Reshaping a nanobody against a TNase-like domain

The target is a TNase-like domain-containing protein from Bacteroidota, and the sequence shown may be just one domain of it.

Target sequence: MLAVWKWNNQQDSVNLKNETFTAKVIRIIDGDTMEVLYKNTPVKVRLAHIDCPEKRGSQPFGSNSKKALSDLCFGQDVVVYGEKYDRYHRLIATVRNNKKQIVNQEMIRQGMAWHFKKYSTDPIYASLELQARKNKIGLWKDPNPIPPWQWRKPKFRNALIR

The site is mostly a patch of β-strands, bordered by loops and a helix. The binder is a nanobody, and both chains are numbered sequentially.

Starting nanobody: QVQLQESGGGLVQPGGSLRLSCAASGFTVDDYTMGWFRQAPGKEREFVAASLWFVRKTNYADSVKGRFTISTDNAKNTVYLQMNSLNSGDTAVYYCAALKPTSIRRFRPGNIDYWGQGTQVTVSS

Computed backbone of the complex, before any changes:
């Protein structure tokens, strides 16, 4: 009995790379990061293709992006396609909500995220960002928005403080 | 009720082309991993191609890569397999398959939720 119990608990550790699964969204961390509950195990999910304004750096629209992600999927059972893990052990993934919306794309469409061109050449995401920019939706109401990847640079943040 | 109905099979010369269709009813194809398997006489059912629409990912068996293309038409709720440069090794019954992503299950015959009845493809001179 103890050996069977020990083996069953070890089998709960699953590699989700290249897997499609359903899981409940139990926590929103920021606009591009959430936790889902898969078989009683929390999994940290980083939305693929997008980069959201930083909540933790007080970047403008960081709180708006977090709220938008929460409205799209918090508390739902979502379909997740896990592409790979990053070096922080987050599952880089595409998420579809219970309205069959692709959450990653909705974040772009609502002007709450950037298409992360360093890591994504997907033409649908490029097109969605272009449309949000053209229509000045969400963060694109700012005529000179700062991308999150530039906001993270210490040299840039020091220049803004001045 | 759920139904998958294949069509477009037939006899074709080597180097020729065929387009298989799989019309789905009772569910929407964009909710499932849709794909194709094939079975030659005396052989096990083998993977050919799969598509997961919402991430726009497609996978192919090495033996068909570059020659076969899987696609979907969501308006017609139909999955296609375009088969080009056919050879005698492609002779088989082709089956449409659907797998719902309710848990981690690979696209393999033992995991498939729904099968079509199959359509015969014969490549002969």
């Amino acid at each position: 009995m103890l050996a069977v119990w020990k083996w069953n608990n070890q089998q709960d550790s699953v590699n989700l790379k290249n897997e499609t699964f359903t899981a409940k969204v139990i926590r929103i961390i920021d606009g591009d990061t959430m936790e889902v509950l898969y078989k009683n195990t929390p999994v940290k999910v980083r939305l693929a293709h997008i980069d959201c304004p930083e909540k933790r750096g007080s970047q403008p629209f960081g709180s708006n992006s977090k709220k938008a992600l929460s409205d799209l999927c918090f508390g739902q059972d979502v379909v997740v396609y896990g592409e790979k893990y990053d070096r922080y052990h987050r599952l880089i993934a595409t998420v579809r909500n219970n309205k069959k919306q692709i959450v990653n794309q909705e974040m772009i469409r609502q002007g709450m995220a950037w298409h992360f061109k360093k890591y994504s050449t997907d033409p649908i995401y490029a097109s969605l960002e272009l449309q949000a920019r053209k229509n000045k939706i969400g963060l694109w109401k700012d005529p000179n928005p700062i991308p999150p990847w530039q906001w993270r640079k210490p040299k840039f943040r020091n220049a803004l403080i001045r | 009720q759920v139904q998958l109905q294949e069509s477009g099979g037939g006899l074709v010369q080597p180097g020729g082309s065929l387009r298989l269709s799989c019309a789905a009813s009772g569910f929407t194809v964009d909710d499932y991993t849709m794909g194709w398997f094939r079975q030659a006489p005396g052989k096990e059912r083998e993977f050919v191609a799969a598509s997961l629409w919402f991430v726009r990912k497609t996978n192919y068996a090495d033996s068909v890569k570059g020659r076969f293309t899987i696609s979907t038409d969501n308006a017609k709720n139909t999955v296609y397999l375009q088969m080009n440069s056919l050879n005698s090794g492609d002779t088989a019954v082709y089956y449409c398959a659907a797998l719902k992503p309710t848990s981690i299950r690979r696209f393999r015959p033992g995991n498939i939720d729904y099968w079509g009845q199959g359509t015969q493809v014969t490549v002969s001179s």

The strands present target N18, E19, T20, V79, Y81, E83, T94 and R96, with K100, I102 and I124 alongside. At the start, the binder's CDR1 meets R96 and K100, CDR2 covers the surface around Y81, and CDR3 reaches E19 and T20. Every structure and binding effect here is computed, not measured. Each mutant is made from, and compared with, the best design so far.

1. What is the verdict on D31Y: tighter, looser or the same binding? Result: Much looser, by prediction. Binder D31, in CDR1, forms salt bridges with target R96 and K100, whereas the tyrosine mutant yields no reliable model of the complex. The charge is gone, but the ring may also simply be too bulky here. D31 stays.

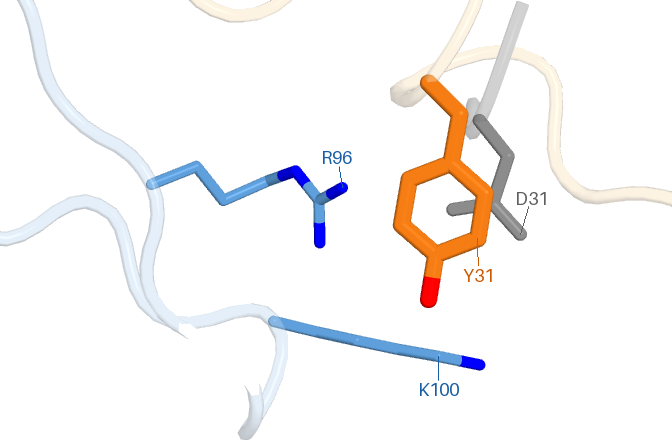
D31Y beside target R96 and K100, with the old side chain gray, the new one orange and target residues blue. Throughout, dashed lines are the polar contacts of just the one model drawn; some don't hold up in repeat predictions, and the text doesn't count them.

2. How would you rate T28I, D31N, T102A and S103D together? Result: Most likely very harmful to predicted binding. In CDR1, T28 grazes target K100 and D31 has its salt bridges; in CDR3, T102 brushes target T22, and S103 brushes T20 and F21. The mutant finds no convincing placement, and we cannot tell which change is responsible. None is kept.

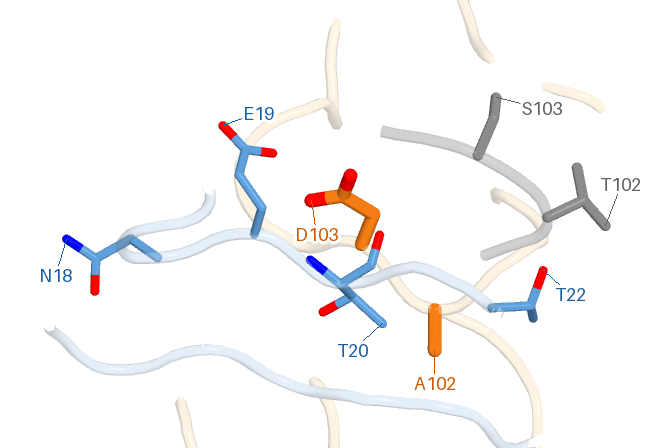
S103D and T102A, laid onto the earlier pose, with target N18, E19, T20 and T22.

3. Does P101Y compromise recognition of the target? Result: No, predicted recognition improves. The CDR3 proline rests against target T20; tyrosine keeps that contact and also reaches V79 and R96, although binder L52 loses touch with T20. The larger ring plausibly covers surface that proline leaves open. P101Y is carried forward.

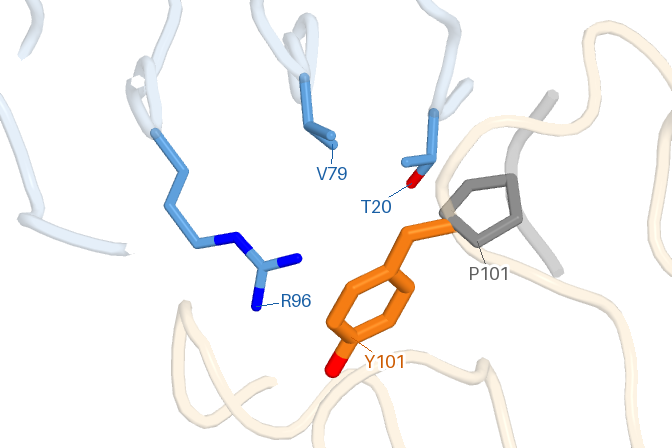
P101Y with target T20, V79 and R96.

4. If we swap in D31A, T102G and I104A, does the binder hold on any differently? Result: Yes, it is predicted to hold on better, in a shifted pose. A31 gives up the salt bridges and nestles against target V79 and R96. Binder D30 trades its backbone hydrogen bond to R96 for a salt bridge, and T28 gains a hydrogen bond to R96.

In CDR3, G102 forms a backbone-to-backbone hydrogen bond with target T20, and Y101 adds contact with T22. Where I104 lay against target F21, Y38 and K39, alanine only skims N18. Smaller side chains may let the loops settle differently, though no change can be credited alone. All three are kept, so the charge at 31 is evidently dispensable.

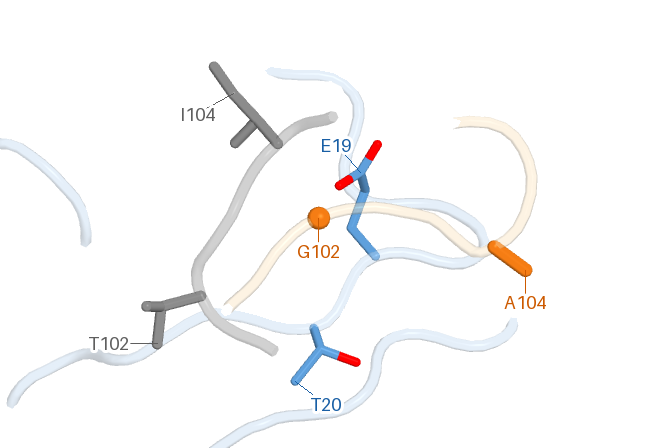
I104A and T102G with target E19 and T20, the old binder laid onto the new pose.

5. Can anyone tell me whether the mutant with T28S, L99A, Y101G and S103D loses or gains affinity? Result: It gains predicted affinity. The hydrogen bond from binder position 28 moves from target R96 to K100, while position 99 makes no lasting contact either way. G101 gives up tyrosine's contacts with target T20, F21 and T22, and only grazes E19 and T20. S103 lay against target E19 with a backbone hydrogen bond; D103 instead meets N18 and Y81, hydrogen-bonding to the latter. Binder G102 gains a backbone hydrogen bond to E19.

The loop seems to exchange bulk for well-placed polar contacts, and all four changes stay. Notice that S103D also appeared in mutant 2: a group's outcome says little about any one member.

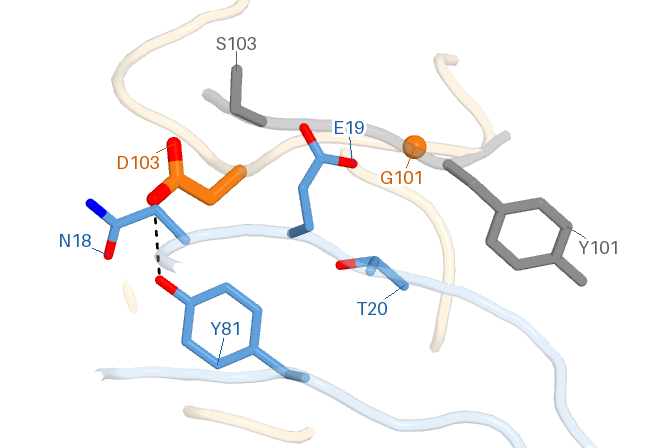
S103D and Y101G with target N18, E19, T20 and Y81, the old binder laid onto the new pose.

6. Is binding diminished with D30S, F54S and G102N? Result: Yes, greatly diminished in the prediction. Binder D30 pairs with target R96, F54 lies across V79, Y81, T94 and R96, and G102 hydrogen-bonds through the backbone with E19 and T20. No trustworthy complex emerges. Serine supplies neither a charge nor a broad nonpolar face, and asparagine may crowd the backbone; any of these could matter. The changes are dropped.

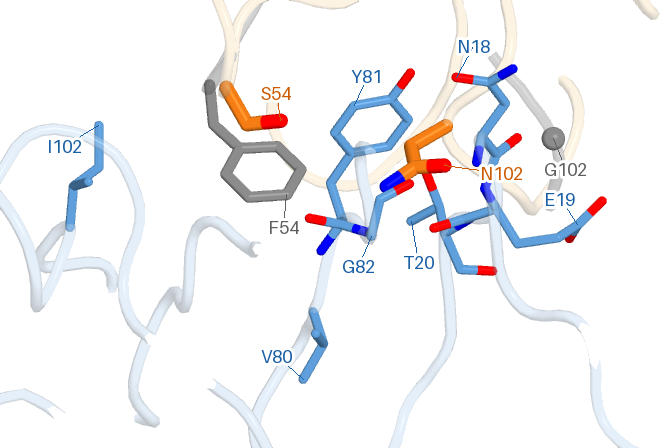
G102N and F54S, laid onto the earlier pose, with target residues including E19, T20, Y81 and I102.

7. Tighter, looser or the same: what is your verdict on R106G? Result: Far looser, as modelled. This CDR3 arginine forms a salt bridge with target E19 and a hydrogen bond to the backbone of N18; glycine makes no steady contact. Binder A31 also loses target R96, and G102 loses its backbone pairing with T20. The long, positive side chain probably steadies the wider interface, and it stays.

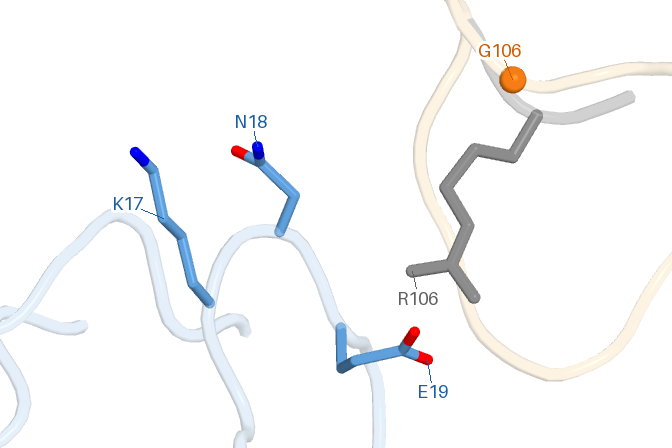
R106G with target K17, N18 and E19.

8. How do F54A, G102F, D103E and R106F rate as a set? Result: Very harmful to predicted binding, most likely. Binder F54 covers the patch around target Y81, G102 bonds with E19 and T20, D103 with Y81, and R106 with N18 and E19. The mutant has no dependable pose. Losing the arginine might suffice, given mutant 7, but the effects cannot be separated. We keep none.

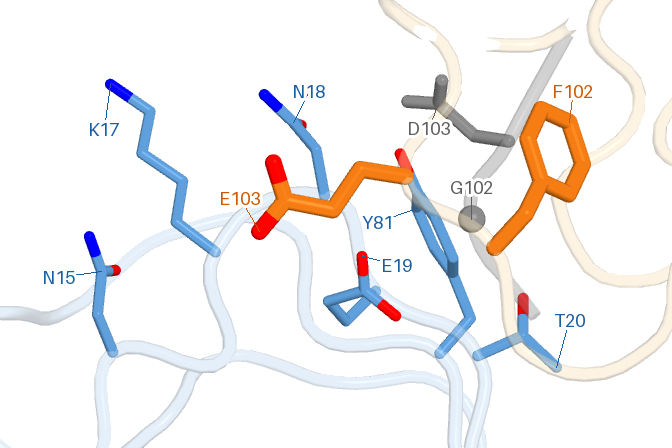
G102F and D103E, laid onto the earlier pose, with target residues including N18, E19, T20 and Y81.

9. Is recognition compromised by V29I? Result: Yes, predicted recognition is severely compromised. Binder V29 has no steady target contact, yet with isoleucine the complex cannot be modelled with confidence. The contacts do not explain this; perhaps the extra carbon disturbs the shape of CDR1. Valine remains.

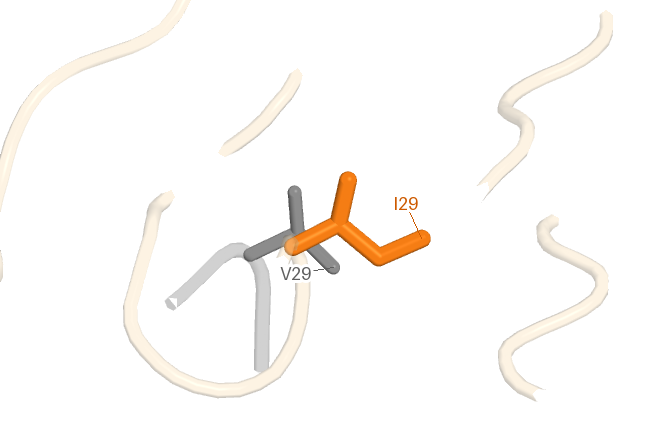
V29I, with no target residue close enough to be drawn.

10. With D30W, K57Y and R106H swapped in, does the binder's grip change? Result: Yes, it is predicted to lose much of its hold. All three original residues form salt bridges: D30 with target R96, K57 in CDR2 with E83, and R106 with E19. K57 also leans on target Y81. The mutant has no credible placement, plausibly because largely uncharged rings cannot replace these charge pairs. It is set aside.

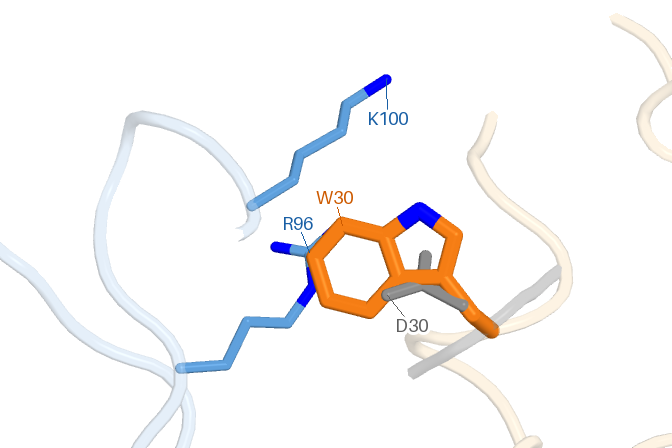
D30W, laid onto the earlier pose, with target R96 and K100.

11. Would someone tell me whether D30Y, G102W and D103L bring a loss or gain of affinity? Result: A large predicted loss. Tyrosine removes the charge facing target R96, leucine cannot make the side-chain hydrogen bond to Y81, and tryptophan adds bulk where the binder's backbone meets E19 and T20. No reliable pose remains to distinguish these possible causes, and the changes are discarded.

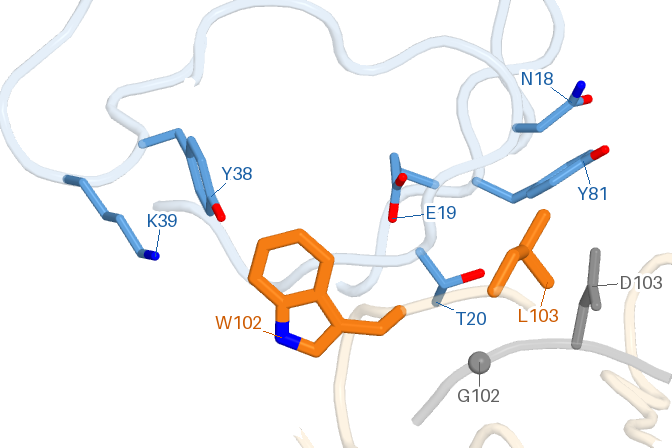
G102W and D103L with target residues including N18, E19, T20 and Y81.

12. Does G102T diminish binding? Result: Yes, predicted binding is sharply diminished. Glycine's backbone hydrogen bonds with target E19 and T20 vanish, and threonine makes no lasting contact. The starting design had threonine here, but the reshaped CDR3 appears to need glycine's small size or flexibility to approach this strand. G102 stays.

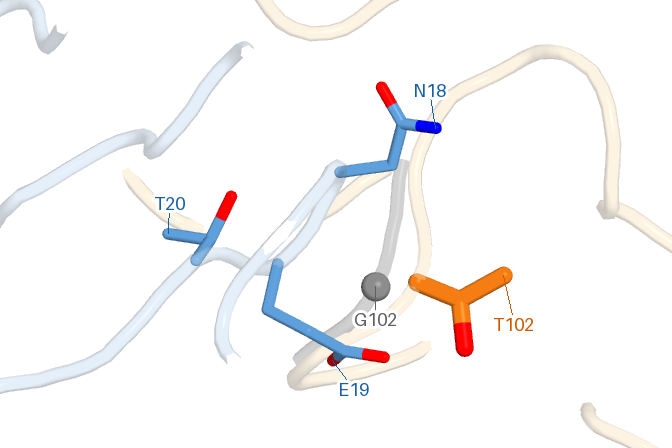
G102T with target N18, E19 and T20.

13. Give a verdict on A104P: tighter, looser or the same? Result: Tighter, according to the model. Neither residue at this CDR3 position touches the target steadily, so contacts offer no explanation. Proline restricts the backbone and may hold the loop in a shape that suits its neighbors. A104P is carried forward.

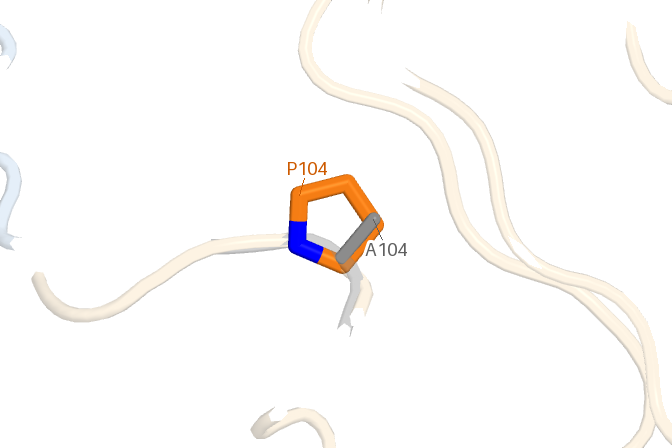
A104P, with no target residue near enough to be shown.

14. How would you rate V55D, D103E and R106T? Result: Most likely very damaging to predicted binding. Binder V55 sits against target Y81 and T94, D103 hydrogen-bonds to Y81, and R106 engages N18 and E19. The mutant cannot be placed with confidence. It puts charge into a nonpolar contact, lengthens a hydrogen-bonding side chain and removes the arginine, any of which could hurt. None is retained.

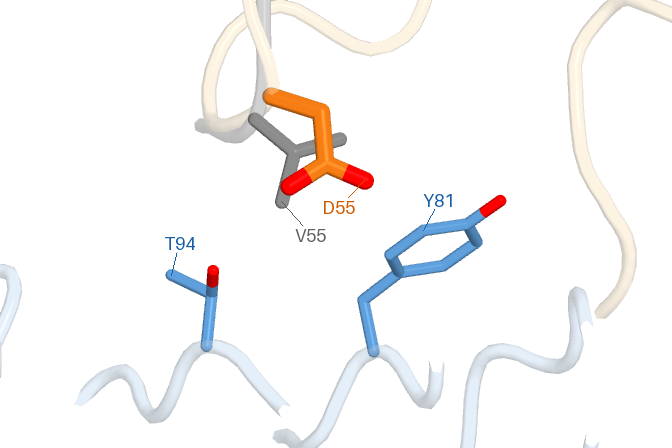
V55D, laid onto the earlier pose, with target Y81 and T94.

15. Do D30F, L52F and K100L compromise recognition? Result: Yes, predicted recognition is badly compromised. Binder D30 pairs with target R96, L52 in CDR2 touches Y81, and the binder's own K100 grazes T20. Again there is no convincing complex. The lost salt bridge or crowding near Y81 could be responsible, but neither is tested alone. The changes are dropped.

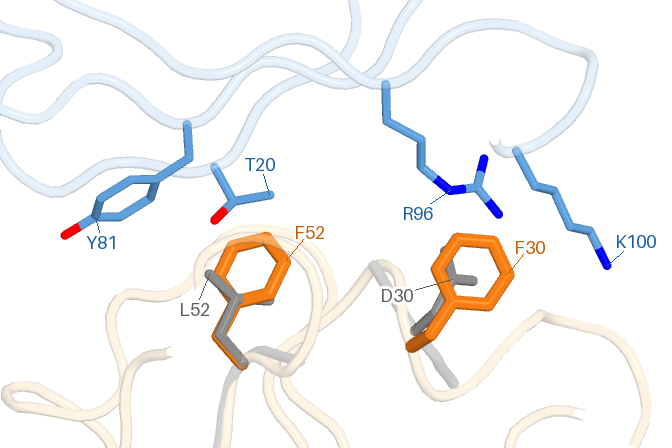
D30F and L52F, laid onto the earlier pose, with target T20, Y81, R96 and K100.

The best design overall is mutant 13, carrying T28S, D31A, L99A, P101G, T102G, S103D and I104P relative to the start. Its predicted binding is far better than the starting design's, and its interface is modelled with confidence.

Final nanobody: QVQLQESGGGLVQPGGSLRLSCAASGFSVDAYTMGWFRQAPGKEREFVAASLWFVRKTNYADSVKGRFTISTDNAKNTVYLQMNSLNSGDTAVYYCAAAKGGDPRRFRPGNIDYWGQGTQVTVSS

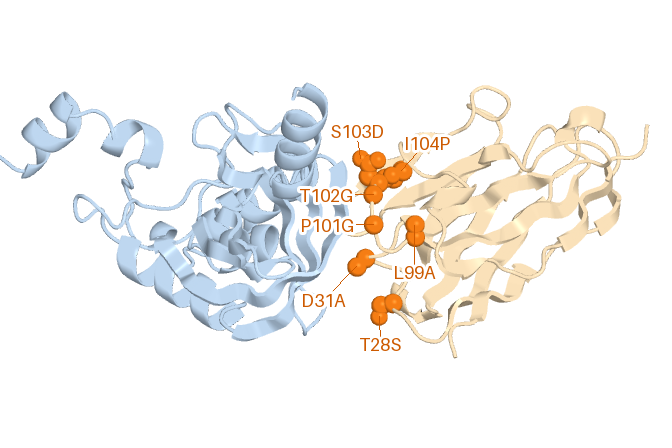
The whole final complex, target pale blue and binder pale orange, with side chains that differ from the start as orange spheres.

So what does this target want? The predictions favor a nonpolar center: binder L52, F54 and V55 around target Y81, with F54 extending to V79, T94, R96 and I102, and a small A31 against V79 and R96. Around it they favor complementary charges, with binder D30 facing target R96, K57 facing E83 and R106 facing E19. Short polar side chains add hydrogen bonds, S28 to target K100 and D103 to Y81. In CDR3, they favor glycine at 102 for backbone pairing with target T20, and proline at 104.

Single changes give the clearest support for R106, G102 and P104; the other preferences rest on modelled contacts and grouped changes. The predictions argue against removing the arginine at 106, adding a side chain at 102 in this pose, enlarging V29, placing tyrosine at 31, or trading the charged rim for aromatic rings.